Client: The target is a DUF302 domain-containing protein from unclassified Neochlamydia.

Target sequence: MSLPSYPFIVYSSAEPPSKIIEKLISIINAKNVALFALIDHAEEALKKGLKLPYEQLLIFGDPKTGTLLMQENPAIGIELPLKILVWQNDEGLTQIGYKDPTCLAANYGIKENLQILQKMNDTLNTWVKIALQQDKEII

Starting minibinder sequence: MSEKAKKLIRNFERQPPDSPNGFALNFKGKFIEVERLPNGRARITIQEGDKETVEEAPLKEILDRLKKILDSN

Computed backbone of the complex, before any changes:
């Protein structure tokens, strides 16, 4: 079984994964973006008697931008909303991963709303980098 | 260099060569980020206060530069 394939972008940190999740939630709230779900994969595994290291999925977005993409091609809705995955690897390092949404343009024939996908990618990259930085305030 | 930094570098080196990945750490008031680039290259970004430097080079050179920084007094 393979890892999530390209275009999956991963940053590693020695900070605890709970700290990274807390920062990401704070950024989402400060930007008045909807947090649709927090999925705690490790907790769900534990409910079934299985062990899984820390792994949580943040699902968030702005319905306006998502709707414009889905109006152009409804099938892109399977990729939305945006997601950031935070997990701990076998060396105890925190991993923060997301898919590059600009790669969706070709897959779903997005032509009129390319700038939305670019903005989504800029947002993901910026927020992950802010969450990684120990000294930065949340904007 | 610290054990945390050693772990980050080992993890980074073990990733597939063309995988889009990176890592970040804080060291003596510097925020340091290293990212893989296509064709065996990498980028190091160092922020300290309002100062920022960015260098792109072959991966080995970037890692050597990072190790020098982390081993400095």

Consultant: All the structures and binding effects discussed here are computed predictions, not measurements.

Client: What happens with lysine 4 to tryptophan in the binder's first helix, together with glutamate 33 to glutamine in its second strand?

Consultant: The modelled interface deteriorates. Trp4 keeps the lysine's contact with target Ala14 and also reaches Gly92 and Leu93. Gln33 lies against target Tyr11 and Lys129 but, being neutral, loses the salt bridge to that lysine. The lost charge may outweigh the added packing, though the two substitutions cannot be judged separately. Neither is kept.

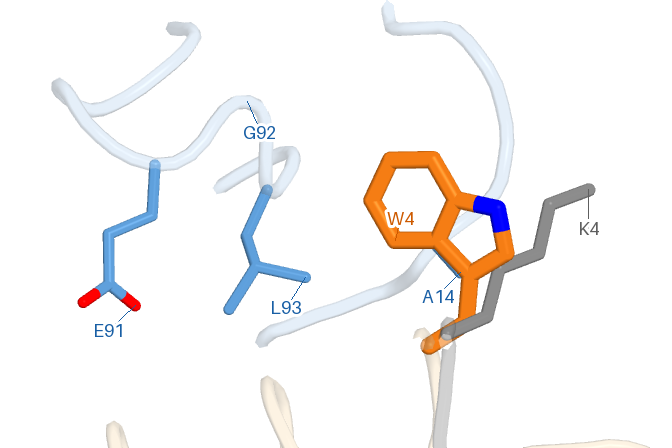
Lysine 4 to tryptophan, with the old side chain gray, the new one orange, and target Ala14, Glu91, Gly92 and Leu93 blue. The close-ups each come from a single predicted structure, whose polar contacts are dashed; only those that persist from model to model count as bonds in the text.

Client: What about phenylalanine 23 to isoleucine in the first strand, with glutamate 33 to aspartate?

Consultant: This pair makes the modelled interface deteriorate, so it is dropped. Binder Phe23 rests against target Ser12, whereas Ile23 only grazes Tyr11 and Ser12. Asp33 preserves the salt bridge to target Lys129, but the shorter side chain no longer lies along it. Either loss could matter.

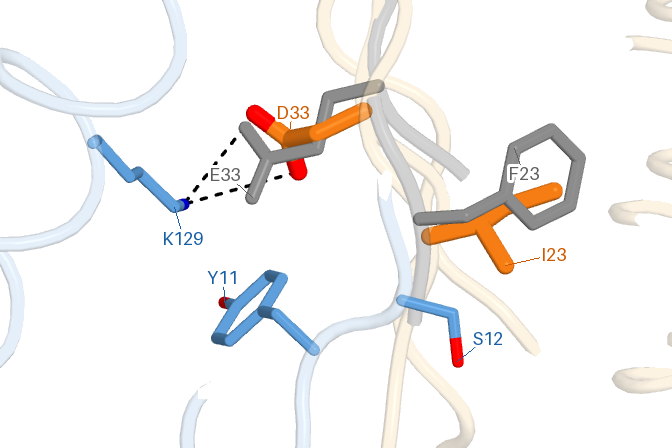
Glutamate 33 to aspartate and phenylalanine 23 to isoleucine, with target Tyr11, Ser12 and Lys129.

Client: And leucine 8 to glycine in the first helix, with phenylalanine 23 to tyrosine?

Consultant: The modelled interface deteriorates, and the parent sequence stays. Binder Leu8 nestles against target Ser12, Ser13 and Leu93, while Gly8 hardly reaches Leu93. Tyr23 maintains the contact with target Ser12. Hydrogen bonds from binder Lys7 and Pro20 to the target backbone also disappear. Glycine, which removes packing and tends to loosen helices, is the likelier cause, but it is not isolated here.

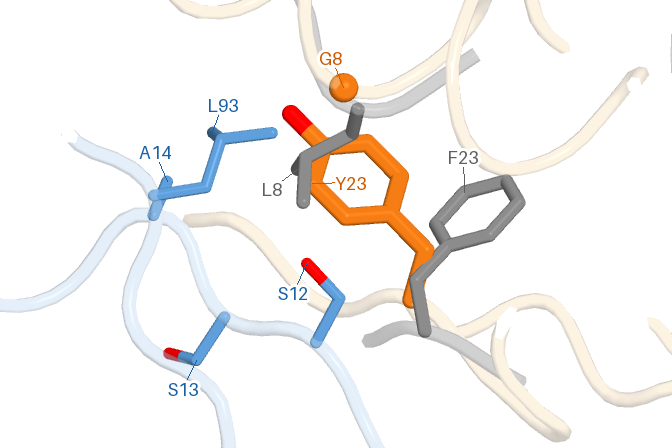
Leucine 8 to glycine and phenylalanine 23 to tyrosine, with target Ser12, Ser13, Ala14 and Leu93.

Client: How does leucine 8 to tyrosine fare alone?

Consultant: It is set aside because the modelled interface deteriorates. This variant cannot be placed reliably on the target, so its contacts are unknown. Possibly the space that leucine fills beside target Ser12, Ser13 and Leu93 cannot take a long, rigid ring.

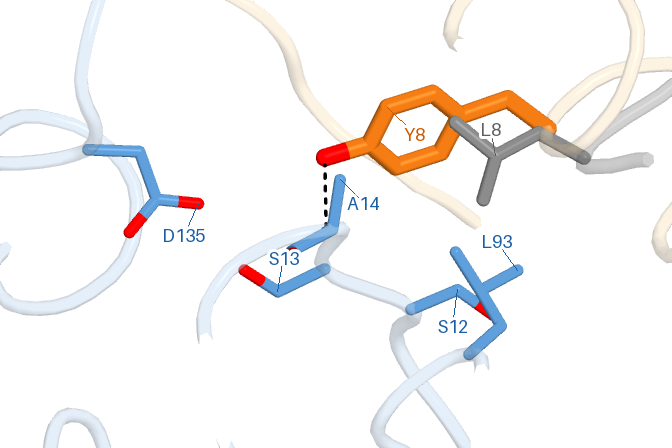
Leucine 8 to tyrosine, with target Ser12, Ser13, Ala14, Leu93 and Asp135.

Client: What does asparagine 11 to histidine do in the first helix?

Consultant: The modelled interface improves. Binder Asn11 hydrogen-bonds to target Ser12 and Asn89; His11 bonds to Ser12, Glu91 and Gln95, and both lean on target Leu93. The histidine ring can donate and accept hydrogen bonds, and its shape may suit this polar patch. His11 enters the parent sequence.

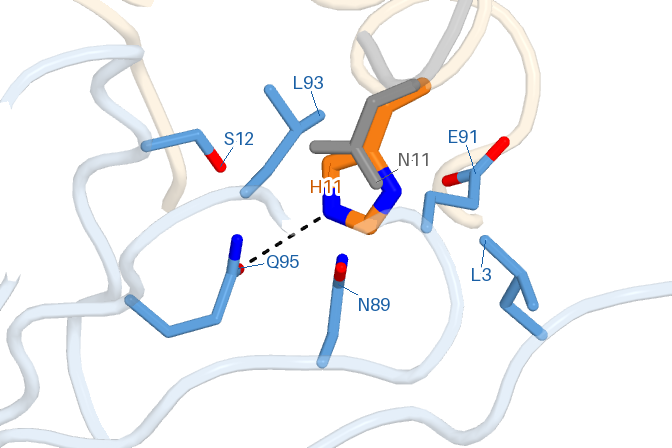
Asparagine 11 to histidine, with target Ser12, Asn89, Glu91, Leu93 and Gln95.

Client: And proline 20 to arginine, in the loop before the first strand?

Consultant: With this substitution the modelled interface improves. Arg20 retains proline's contact with target Ile9 and its backbone hydrogen bond to Val10. Its long, positive side chain also settles against target Asp100 and forms a salt bridge, which probably explains the gain. Arg20 is carried forward alongside His11.

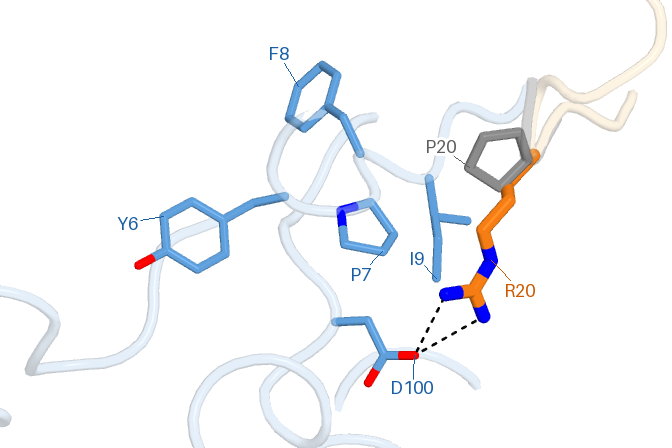
Proline 20 to arginine, with target Tyr6, Pro7, Phe8, Ile9 and Asp100.

Client: What comes of phenylalanine 23 to glycine?

Consultant: The modelled interface deteriorates sharply, so Phe23 stays. Its packing against target Ser12 gives way to faint contact with Tyr11 and Ser12. That seems a small loss for so large an effect, and glycine may also loosen the binder strand that pairs with the target's backbone.

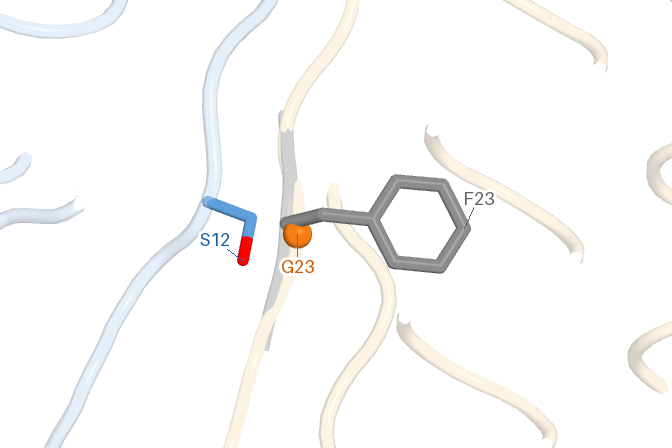
Phenylalanine 23 to glycine, with target Ser12.

Client: How about arginine 20 to glutamate?

Consultant: There is a large deterioration in the modelled interface. The salt bridge to target Asp100, the contact with Ile9 and the backbone bond to Val10 all go. Glu20 instead sits against target Val10 and hydrogen-bonds to Ser12 and Gln95. A negative side chain plausibly avoids Asp100, and its new partners do not appear to compensate. The parent sequence keeps arginine.

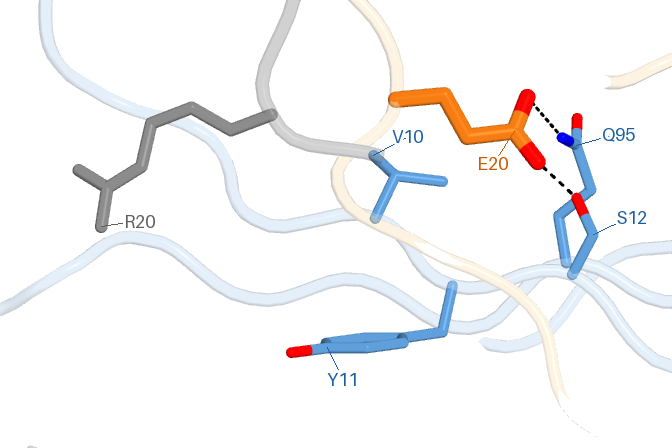
Arginine 20 to glutamate, with the old binder overlaid on the new pose beside target Val10, Tyr11, Ser12 and Gln95.

Client: What about asparagine 21 to glycine with glycine 22 to valine, both in the first strand?

Consultant: The modelled interface deteriorates markedly, and the pair is discarded. Binder position 21 only brushes target Val10 either way. Val22 keeps the backbone bonds to target Val10 and Ser12 and adds contact with Tyr11, while binder Glu35 loses its hold on that tyrosine and binder Ala24 leaves target Leu132. Those losses or a more flexible strand could be responsible; this variant cannot distinguish them.

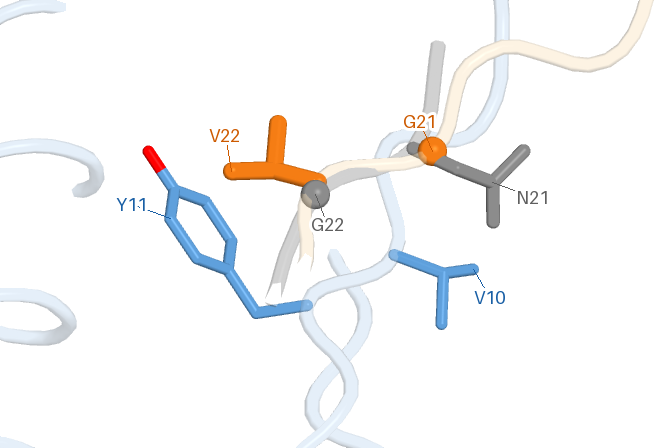
Glycine 22 to valine and asparagine 21 to glycine, with target Val10 and Tyr11.

Client: And leucine 8 to alanine, with phenylalanine 31 to leucine in the second strand?

Consultant: Together they make the modelled interface deteriorate severely, and neither is retained. In the parent sequence, Leu8 meets target Ser12, Ser13 and Leu93, and Phe31 covers target Leu132 and Gln133. The variant has no dependable bound arrangement to inspect. Shrinking both hydrophobic side chains may remove too much packing, but each one's share is unknown.

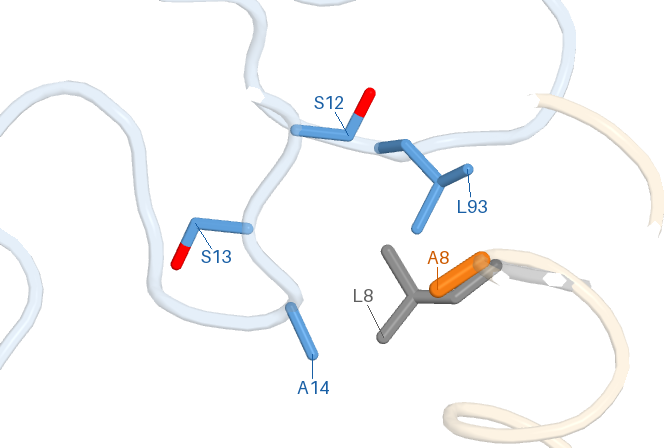
Leucine 8 to alanine, with target Ser12, Ser13, Ala14 and Leu93.

Client: What does histidine 11 to tyrosine do?

Consultant: The modelled interface is essentially unchanged. Tyr11 gives up histidine's hydrogen bonds to target Glu91 and Gln95, but rests against Gln95 as well as Leu93. Packing by the larger ring may offset the lost polar contacts. With no clear gain, His11 remains.

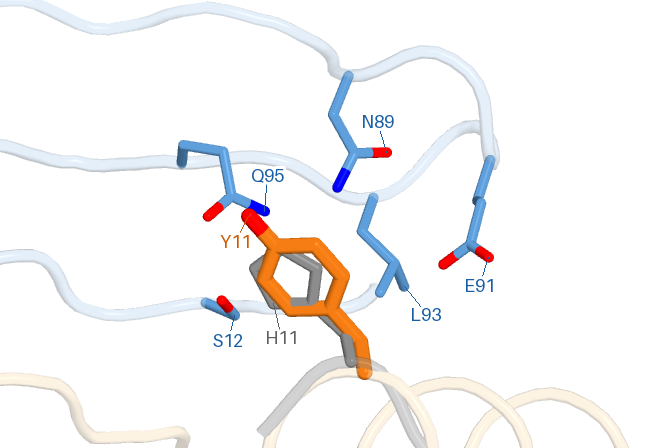
Histidine 11 to tyrosine, with target Ser12, Asn89, Glu91, Leu93 and Gln95.

Client: How does histidine 11 to glutamine fare with phenylalanine 23 to isoleucine?

Consultant: The modelled interface deteriorates greatly. Gln11 stays against target Leu93 and hydrogen-bonds to Ser12, Asn89 and Gln95, but lacks histidine's bond to Glu91. Ile23 scarcely meets target Ser12, where phenylalanine packs, and binder Arg20 loses its salt bridge to target Asp100. This variant alone cannot apportion the damage, and the parent sequence stands.

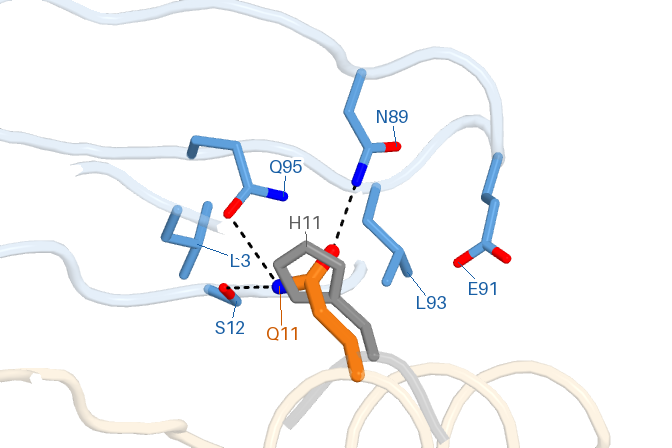
Histidine 11 to glutamine, with target Leu3, Ser12, Asn89, Glu91, Leu93 and Gln95.

Client: What about leucine 8 to tryptophan?

Consultant: A steep deterioration of the modelled interface follows, so Leu8 is kept. No trustworthy pose emerges to show what replaces its contacts with target Ser12, Ser13 and Leu93. Along with the tyrosine result, this suggests a site too tight for large aromatic rings.

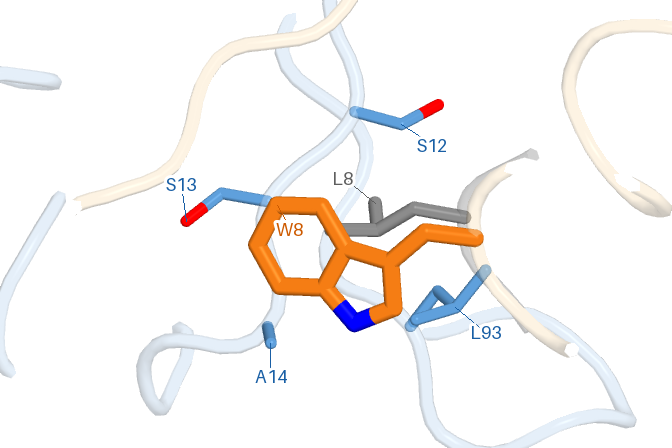
Leucine 8 to tryptophan, with the variant overlaid on the earlier design's pose beside target Ser12, Ser13, Ala14 and Leu93.

Client: And phenylalanine 31 to alanine?

Consultant: The modelled interface deteriorates. The binder's ring lies across Leu132, at the end of a target helix, and neighbouring Gln133, whereas Ala31 makes no lasting contact. Binder Glu35 also stops packing against target Tyr11. A methyl group is probably too small to cover this surface, and Phe31 stays.

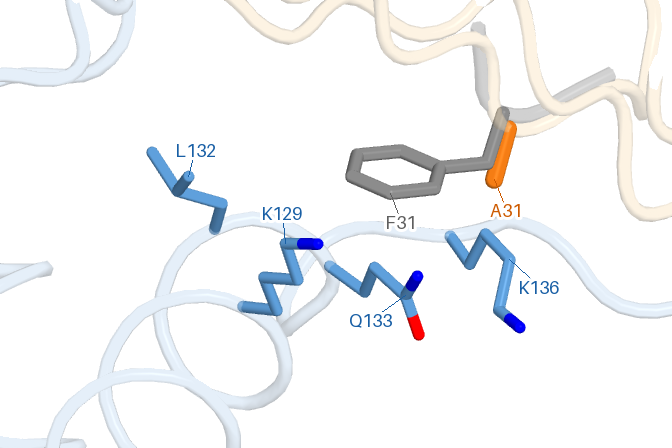
Phenylalanine 31 to alanine, with target Lys129, Leu132, Gln133 and Lys136.

Client: What happens with histidine 11 to glutamine by itself?

Consultant: The modelled interface deteriorates, and histidine is retained. Gln11 hydrogen-bonds to target Ser12, Asn89 and Gln95, loses Glu91, and shifts its packing from Leu93 to Leu3. Binder Arg14 and Arg20 lose their respective salt bridges to target Glu91 and Asp100, and binder Arg43 comes near the similarly charged target Lys129. These indirect costs may outweigh the new bonds. The decline is smaller than with Ile23 included, suggesting that isoleucine adds harm of its own.

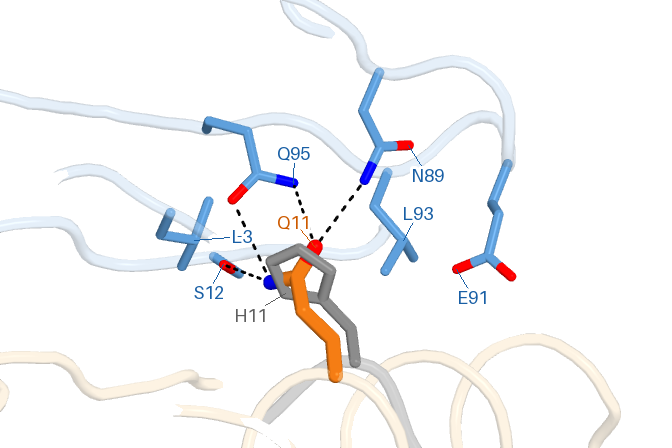
Histidine 11 to glutamine, with target Leu3, Ser12, Asn89, Glu91, Leu93 and Gln95.

Client: How about glycine 22 to valine with phenylalanine 23 to methionine?

Consultant: The modelled interface improves, and both join the parent sequence. Val22 preserves the backbone pairing with target Val10 and Ser12 and adds a side chain against Tyr11, while Met23 only skims Ser12. Binder His11 bonds to target Ser12 again, and binder Asn26 gains hydrogen bonds to target Glu15 and the Leu132 backbone. Binder Ala24 and Glu35 lose their contacts with target Leu132 and Tyr11, respectively.

Valine suits strands, but neither substitution can take sole credit. Val22 and those same losses also occur in the Gly21 variant, which casts suspicion on that glycine. Close packing from position 23 appears dispensable here, and the contacts do not explain why methionine is accepted when isoleucine seems harmful.

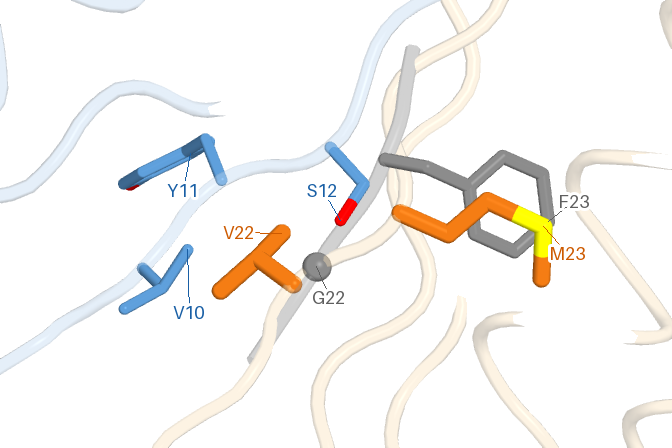
Glycine 22 to valine and phenylalanine 23 to methionine, with target Val10, Tyr11 and Ser12.

Client: What does asparagine 21 to serine do?

Consultant: The modelled interface holds about steady, so Asn21 stays. Both residues make only glancing contact with target Val10. This fits the idea that any harm from glycine here comes from backbone flexibility rather than a missing asparagine contact.

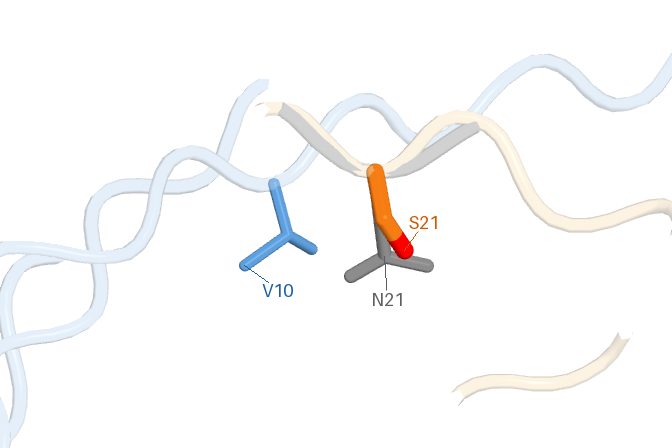
Asparagine 21 to serine, with target Val10.

Client: And lysine 6 to arginine, in the first helix?

Consultant: It leaves the modelled interface much the same. Neither side chain engages the target consistently, and both are positive, so there is probably little for the target to sense. Lys6 is kept.

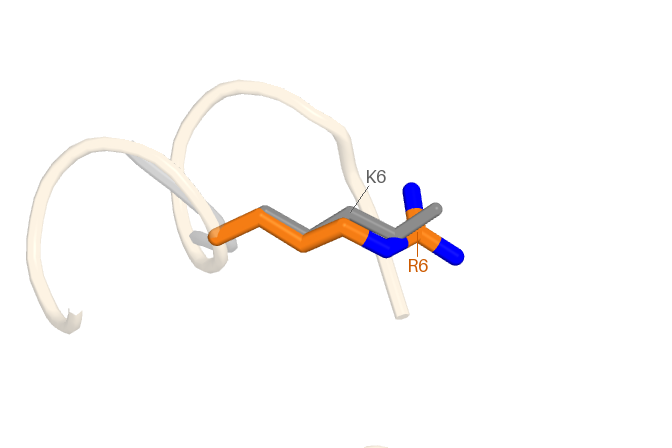
Lysine 6 to arginine, with no target residue near enough to be drawn.

Client: Which design comes out best overall?

Consultant: The one combining asparagine 11 to histidine, proline 20 to arginine, glycine 22 to valine and phenylalanine 23 to methionine. Its modelled interface improves greatly over the start and is predicted with confidence.

Its sequence is: MSEKAKKLIRHFERQPPDSRNVMALNFKGKFIEVERLPNGRARITIQEGDKETVEEAPLKEILDRLKKILDSN

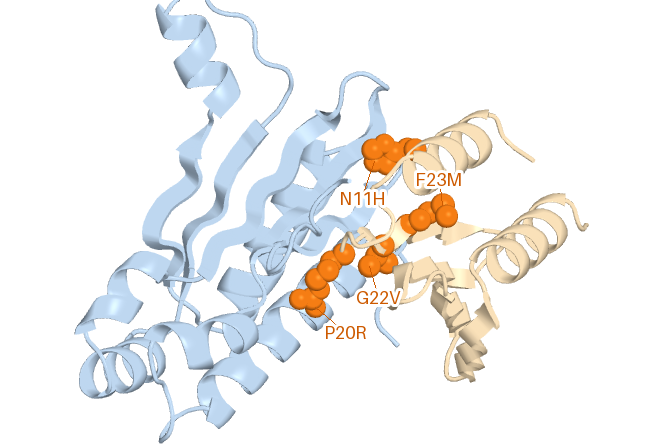
The whole final complex, with the target pale blue, the binder pale orange and side chains that differ from the start as orange spheres.

Client: What does this target want from a binder?

Consultant: The predictions favor a binder strand whose backbone, at positions 22 and 24, pairs with target Val10 and Ser12, with Val22 against target Tyr11 and Met23 accompanying it. In the preceding loop, they favor a long, positive side chain at 20 that reaches target Asp100.

On the binder helix, they favor a medium-sized hydrophobic residue, leucine, at 8, and a ring at 11, either histidine or tyrosine, both against target Leu93. Nearby, binder Arg14 pairs with target Glu91. On the second strand, the preference is for a large hydrophobic group at 31 over target Leu132 and Gln133, and probably glutamate at 33 against target Lys129, although that evidence comes only from paired substitutions.

The predictions argue against large aromatics at binder position 8, a negative charge at 20, glutamine at 11, alanine at 31, and glycine or probably isoleucine at 23. Less certainly, they also disfavor very small residues at 8 and glycine at 21.